User: The target is an acyl carrier protein from an unclassified Pseudomonas: MDILSVELEIDRQVICVLAATLFVGRRQVEVESRLVEDLYMDSISMVEVVMALNEMFGIELSESGVEEWKTVKDICILVREMSLMR

The starting nanobody is: QVQLVESGGGSVQAGGSLRLSCAASGSTSSIKAFGWFRQAPGKEREGVAALNKVTDSTYYANSVKGRFTVSLDNAKNTVYLQMNSLKPEDTALYYCAAAKRLNVDFLEPENYDYWGQGTQVTVSA

Computed backbone of the complex, before any changes:
Amino acid sequence: MDILSVELEIDRQVICVLAATLFVGRRQVEVESRLVEDLYMDSISMVEVVMALNEMFGIELSESGVEEWKTVKDICILVREMSLMR
Amino acid sequence: QVQLVESGGGSVQAGGSLRLSCAASGSTSSIKAFGWFRQAPGKEREGVAALNKVTDSTYYANSVKGRFTVSLDNAKNTVYLQMNSLKPEDTALYYCAAAKRLNVDFLEPENYDYWGQGTQVTVSA
Repeated sequence: MDILSVELEIDRQVICVLAATLFVGRRQVEVESRLVEDLYMDSISMVEVVMALNEMFGIELSESGVEEWKTVKDICILVREMSLMR
Repeated sequence: QVQLVESGGGSVQAGGSLRLSCAASGSTSSIKAFGWFRQAPGKEREGVAALNKVTDSTYYANSVKGRFTVSLDNAKNTVYLQMNSLKPEDTALYYCAAAKRLNVDFLEPENYDYWGQGTQVTVSA
């Protein structure tokens, strides 16, 4: 599996996890979606998302990395890095 | 813990069809993906087909694309492998596997946590 296919697979998985956790349709979650402005995330839903991603991918996302998240793309990048390092 | 029980193996002539079943029990809510693997005598175990429960995506080895179909009945926690146009080279012990974590290569056996005992498929010329 090449690097582009790996990245797309992880991105699709992240989008599905976000949509399920936030109770929105998959089409409402795009890589460029803004977490607060477009998806209406708050500190509680951010914790729920981190817990879901950690469980689904078997990783441990850091609070410092999570603190910098603005878009779905930021989440995808960190999950890709953590998943490939494990 | 998760238990996996395969069934549906048997003998069939080339060109025939078989459907394998894998019933999952135990902590099945933890399962993120199912895979079918096979091992012929003297060969390494190889990935055949897999299903990502989170994305509903399916994956196939090139040698079985267009002939095999993996599917899931969520209500029964049962995954199936429909095998059509069988060839003698499909003869192997077939294993069901389940993963508790998402991964990037669903045909890689190292990414799976739970394994069934296997069911024999024999395809005669």

Where do they meet?

Advisor: Mostly along the target's helices, where hydrophobic Val6, Ile10, Met56 and Phe57 are joined by polar Glu9, Arg12, Gln13, Arg26 and Glu55. Loop residues Gly58 and Arg86 also take part. Numbering is sequential along each chain, with no antibody scheme. All structures and binding changes here are computed, not measured.

User: Does valine in place of the binder's Leu102 gain or lose affinity?

Advisor: It loses predicted affinity. Leu102, in CDR3, rests against the target's Gln13, Met56 and Phe57, and its backbone hydrogen-bonds to Met56 and Arg86. The variant has no reliable modelled position, but shorter valine probably fills this spot less well. The starting design remains the parent sequence, the best so far, on which the next step builds.

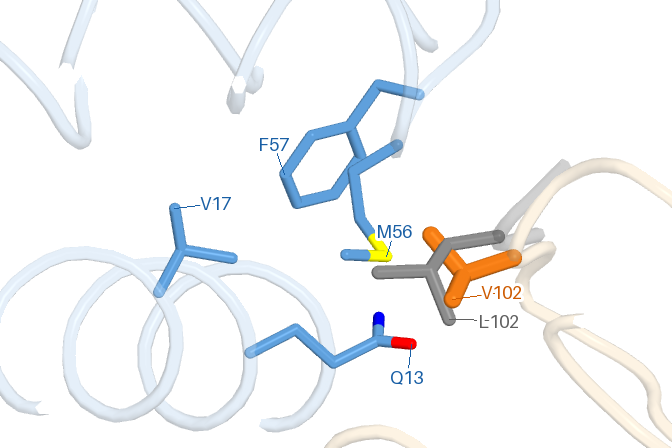
Valine in place of Leu102 near the target's Gln13, Met56 and Phe57, with the old side chain gray, the new one orange and target residues blue. In every panel, a dashed line is a polar contact in that particular model; the description keeps to bonds found in a majority of the models.

User: Would serine in place of Thr55, with isoleucine in place of Phe106, disrupt binding?

Advisor: Yes, predicted binding is badly disrupted. Thr55, in CDR2, lies against the target's Arg12, Gln13 and Cys16, while CDR3's Phe106 covers its Glu9. Losing a methyl group and an aromatic ring could loosen both contacts, but the variant's placement is uncertain and neither swap can be blamed alone.

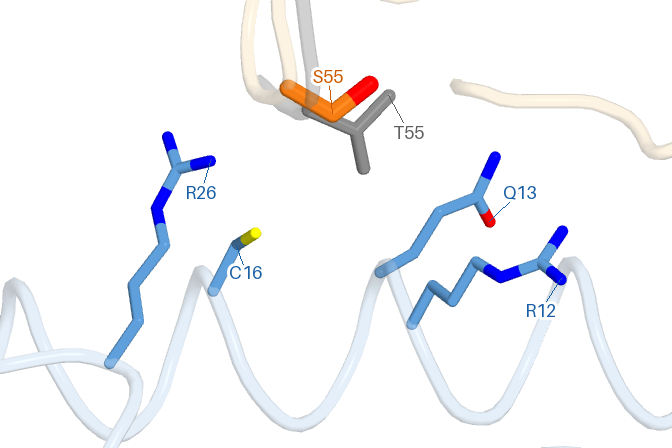
Serine in place of Thr55, overlaid on the parent's pose, with the target's Arg12, Gln13, Cys16 and Arg26.

User: What happens with phenylalanine in place of Tyr59 and isoleucine in place of Leu102?

Advisor: Predicted binding gets weaker. Tyr59, in CDR2, leans on the target's Glu9 and hydrogen-bonds to it, and phenylalanine lacks the hydroxyl for that bond. Isoleucine branches closer to the backbone than leucine, changing the shape offered to the target's Met56 and Phe57. Either could matter, and no dependable pose emerges.

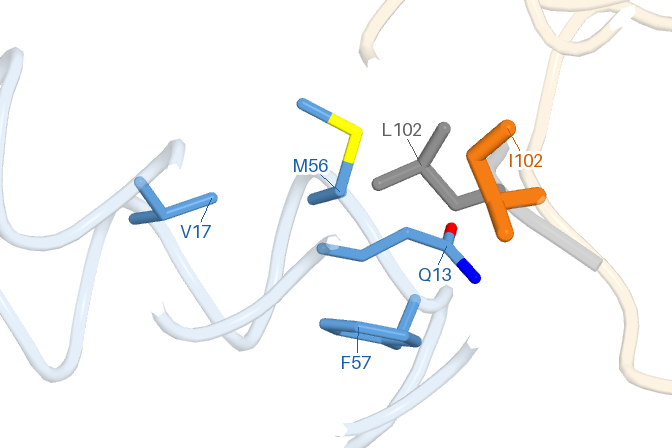
Isoleucine in place of Leu102, with the target's Gln13, Val17, Met56 and Phe57.

User: Does isoleucine in place of Thr58 raise or lower affinity?

Advisor: It raises predicted affinity. Neither side chain at this CDR2 position touches the target consistently, though the binder's Asn52 gains a hydrogen bond to the target's Gln13. The swap may act indirectly, by settling the loop. It joins the parent sequence.

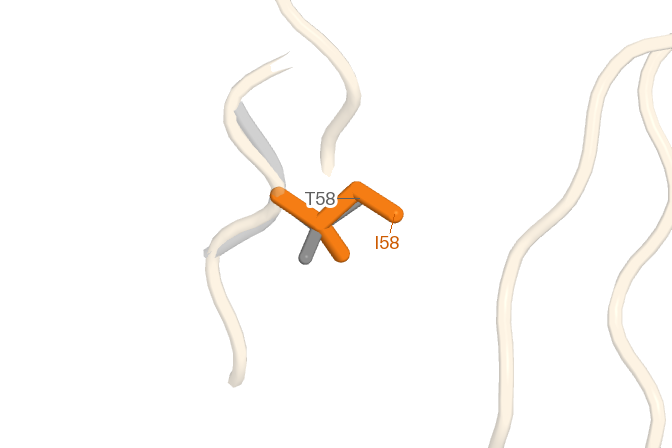
Isoleucine in place of Thr58, with no target residue close enough to draw.

User: Would isoleucine in place of Val54 disrupt binding?

Advisor: No, it enhances predicted binding. This CDR2 position keeps its backbone hydrogen bond to the target's Arg26, and the longer side chain now reaches the target's Met56. That added hydrophobic contact plausibly explains the gain. Ile54 is carried forward alongside Ile58.

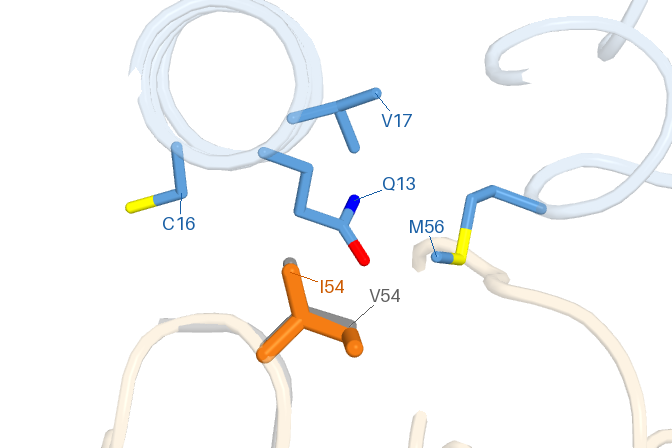
Isoleucine in place of Val54, with the target's Gln13, Cys16, Val17 and Met56.

User: What if we put valine in place of Leu102 in this parent sequence?

Advisor: Predicted binding gets much weaker, and the variant cannot be placed with confidence. The two CDR2 gains apparently do not make up for disturbing leucine's fit against the target's Gln13, Met56 and Phe57.

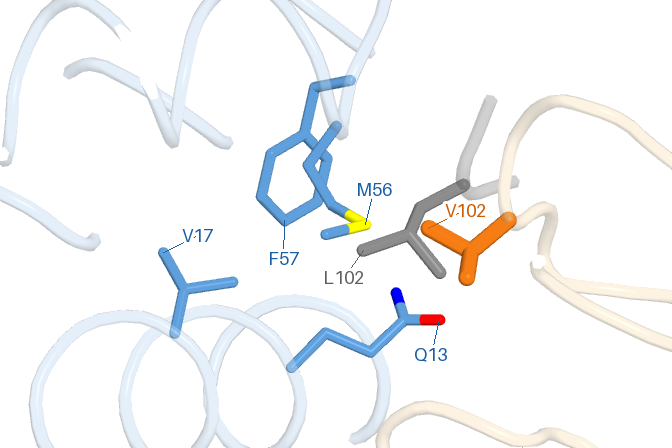
Valine in place of Leu102, with the target's Gln13, Val17, Met56 and Phe57.

User: Is affinity gained or lost with arginine in place of Leu102?

Advisor: A great deal is lost in the prediction, along with any clear pose. Arginine has length to spare, but brings a positive charge to where leucine meets the target's hydrophobic Met56 and Phe57, near its positive Arg86. The spot seems to need suitable shape and chemistry as well as reach.

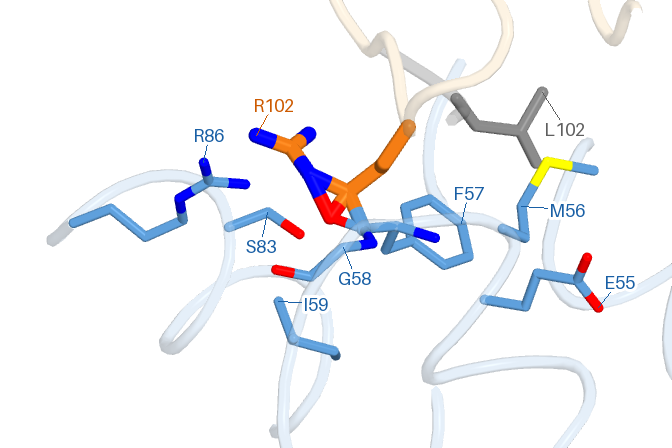
Arginine in place of Leu102, with target residues including Glu55, Met56, Phe57 and Arg86.

User: Would leucine in place of Asp105 harm binding?

Advisor: Yes, modelled binding suffers severely. Asp105 has no lasting target contact and the variant has no settled pose, so contacts do not explain this. Aspartate may help shape CDR3, where the neighboring Val104 meets the target's Val6 and Ile10.

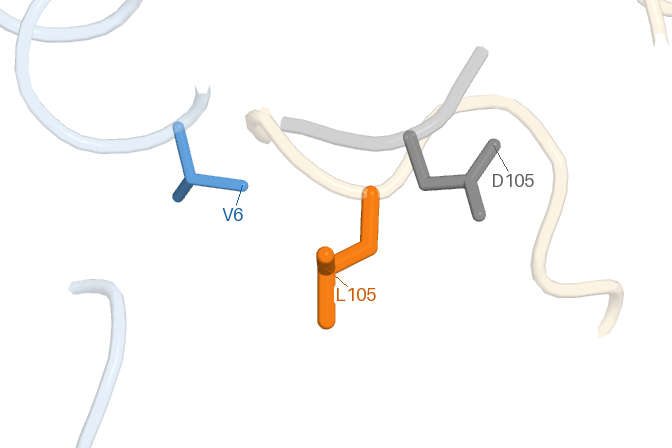
Leucine in place of Asp105, with the target's Val6.

User: What happens with serine in place of Lys100 and threonine in place of Leu102?

Advisor: Predicted binding falls sharply, leaving the arrangement unresolved. CDR3's Lys100 only grazes the target's Glu55, though serine would remove any charge attraction there. Threonine puts a short, polar group where leucine covers the target's Met56 and Phe57. That fits the earlier losses at 102, but the two effects cannot be separated.

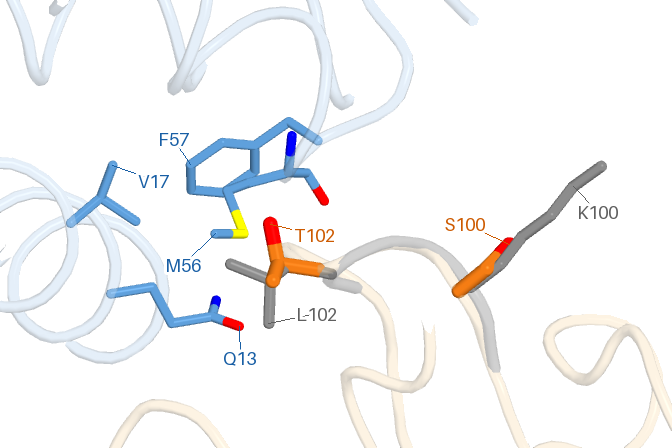
Threonine in place of Leu102 and serine in place of Lys100, overlaid on the parent's pose, with the target's Gln13, Val17, Met56 and Phe57.

User: Does going back to threonine in place of Ile58 gain or lose affinity?

Advisor: It loses predicted affinity. Again neither residue holds a contact with the target, so the cause is unclear, but the comparison favors isoleucine in both directions. Ile58 stays.

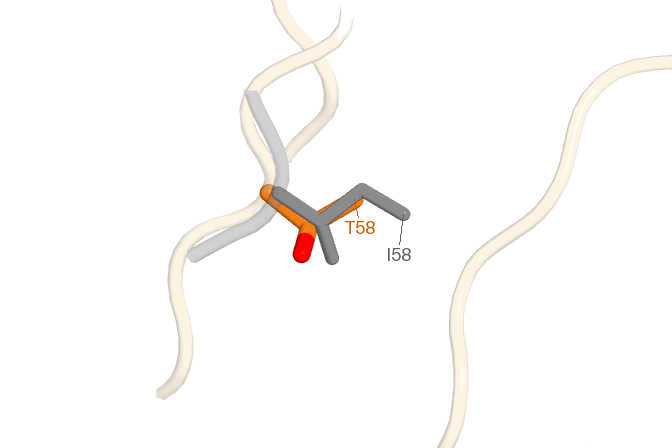
Threonine in place of Ile58, with no target residue near enough to show.

User: Would valine in place of Asp56, with tyrosine in place of Leu102, disrupt binding?

Advisor: Yes, heavily, according to the prediction. Asp56, in CDR2, forms a salt bridge with the target's Arg26 that valine cannot make. Tyrosine's bulky ring may also be a poor match for leucine's place beside the target's Met56 and Phe57. There is no trustworthy pose, and either swap could be responsible.

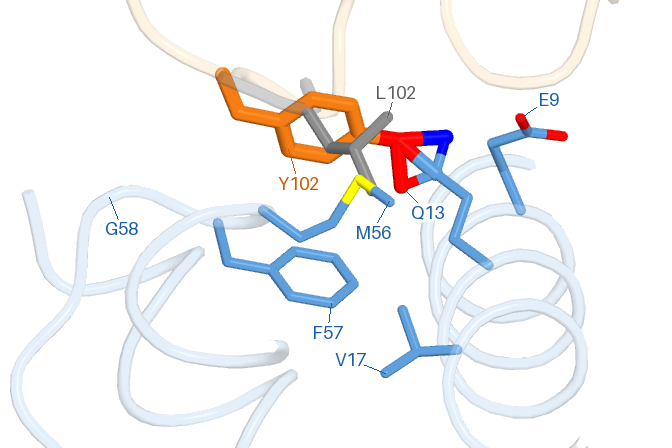
Tyrosine in place of Leu102, with target residues including Gln13, Met56 and Phe57.

User: What comes of asparagine in place of Ser57 and arginine in place of Tyr59?

Advisor: Binding is expected to be far weaker. Ser57, in CDR2, just brushes the target's Arg12, while Tyr59 gives the target's Glu9 both a ring contact and a hydrogen bond. Arginine might seem a natural partner for glutamate, yet this variant finds no convincing position. Losing the ring may matter, though asparagine could contribute too.

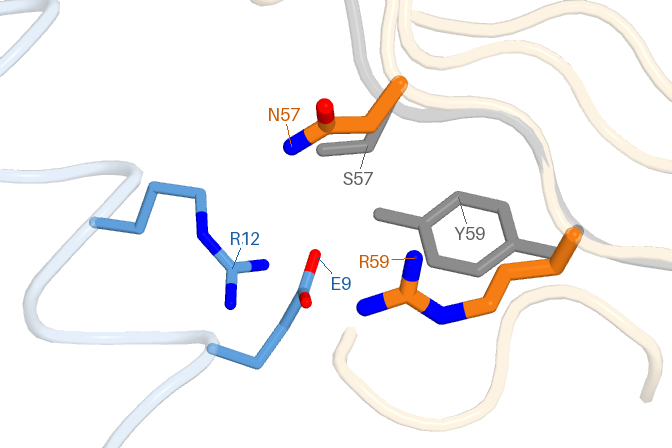
Arginine in place of Tyr59 and asparagine in place of Ser57, overlaid on the parent's pose, with the target's Glu9 and Arg12.

User: Does aspartate in place of Ile54 gain or lose affinity?

Advisor: It loses much of the predicted affinity. Ile54 touches the target's Met56, and only its backbone bonds to the target's Arg26. The variant's pose is uncertain, but a carboxylate likely sits badly against methionine. With isoleucine also beating valine, this position appears to reward hydrophobic bulk.

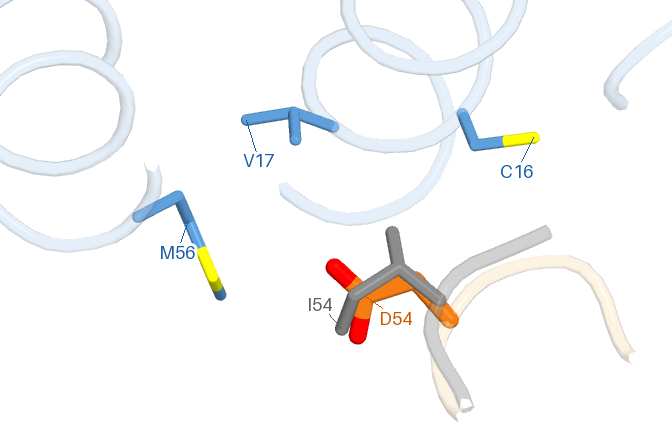
Aspartate in place of Ile54, overlaid on the parent's pose, with the target's Cys16, Val17 and Met56.

User: Would glycine in place of Phe106 upset binding?

Advisor: Yes, predicted binding drops steeply, with no firm placement. Glycine removes the ring lying against the target's Glu9 and may make CDR3 more flexible. This step changes Phe106 alone, so it shows more directly than the earlier pair that the residue matters in the model.

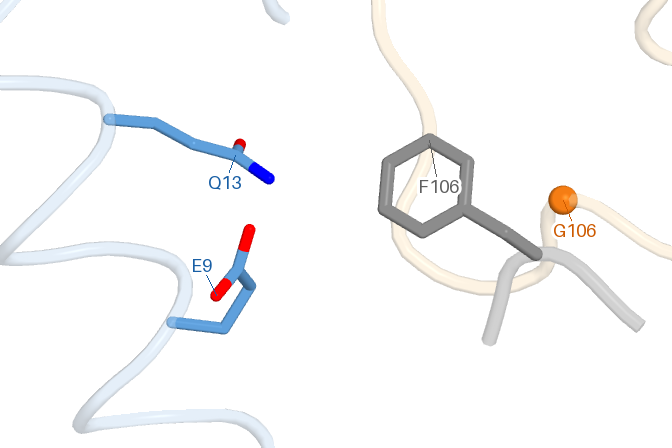
Glycine in place of Phe106, with the target's Glu9 and Gln13.

User: What happens if we go with arginine in place of Ser57 and tyrosine in place of Arg101?

Advisor: Predicted binding improves. In the parent sequence, CDR3's Arg101 touches the target's Phe57, Gly58 and Arg86, putting positive charges close together. Tyrosine keeps the Phe57 and Gly58 contacts without that repulsion. The binder's new Arg57 lies along the target's Arg12, adding contact but creating a like-charge pairing of its own. Relief near Arg86 is a plausible reason for the gain, though neither swap is tested alone. Both are kept.

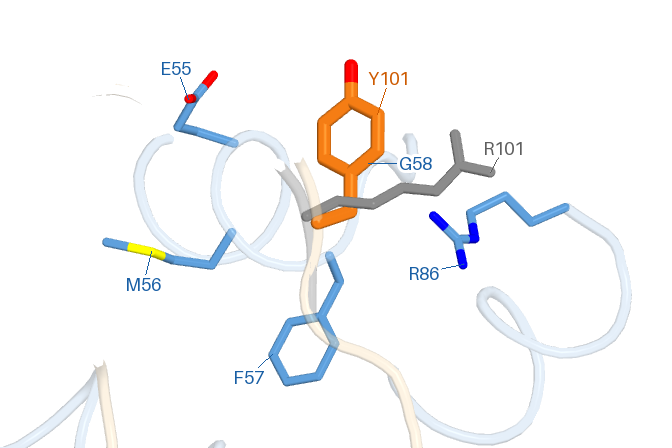
Tyrosine in place of Arg101, with the target's Glu55, Met56, Phe57, Gly58 and Arg86.

User: Does aspartate in place of Asn103 gain or lose affinity?

Advisor: It loses predicted affinity by a wide margin. Asn103, in CDR3, has a backbone hydrogen bond with the target's Gln13, which aspartate could in principle keep, so that contact does not explain the loss. The variant has no reliable pose. Its new charge may disturb the loop or be costly to bury.

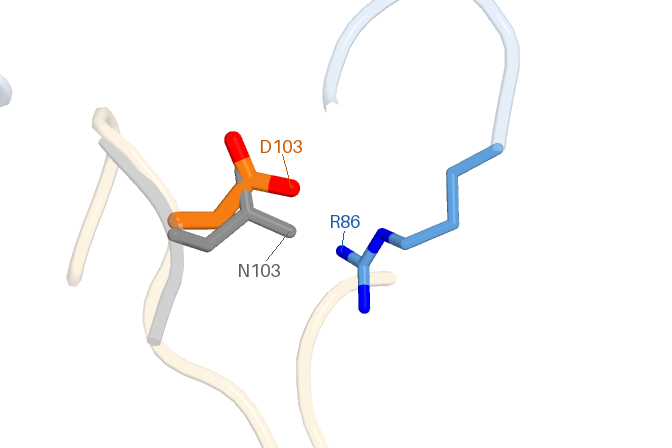
Aspartate in place of Asn103, overlaid on the parent's pose, with the target's Arg86.

User: Which design is best overall?

Advisor: The one carrying Ile54, Arg57, Ile58 and Tyr101. It is predicted to bind far better than the start, with a confidently modelled interface: QVQLVESGGGSVQAGGSLRLSCAASGSTSSIKAFGWFRQAPGKEREGVAALNKITDRIYYANSVKGRFTVSLDNAKNTVYLQMNSLKPEDTALYYCAAAKYLNVDFLEPENYDYWGQGTQVTVSA

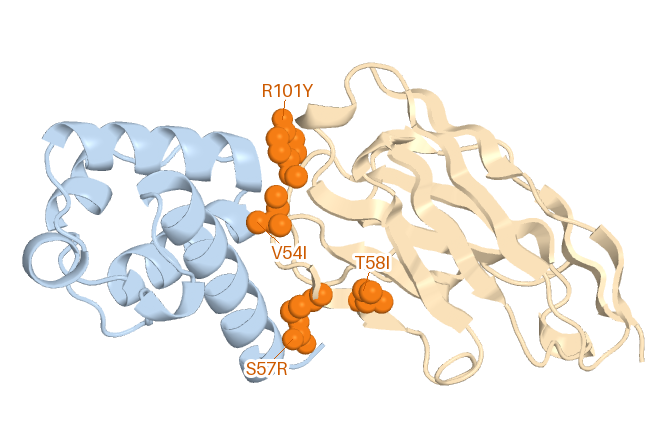
The final complex, with the target pale blue, the binder pale orange and side chains that differ from the start as orange spheres.

User: What does this target want from a binder?

Advisor: The predictions favor hydrophobic cover for the target's Met56 and Phe57, with the binder's Leu102 against both and Ile54 against Met56. They favor aromatic rings beside the target's Glu9, from Phe106 and the hydrogen-bonding Tyr59, although Tyr59 is only changed in paired swaps. Ile58 helps without direct contact, and Tyr101 and Arg57 help as a pair.

The best model also keeps salt bridges from the binder's Lys32 to the target's Glu55 and from Asp56 to the target's Arg26. Binder residues Asn52, Thr55 and Asn103 surround the target's Gln13, and Val104 covers its Val6 and Ile10. Of these binder positions, only 103 is tested alone.

The predictions argue against replacing Leu102, putting a negative charge at binder positions 54 or 103, stripping the side chain from Phe106, or trading Asp105 for leucine, even though it makes no steady contact.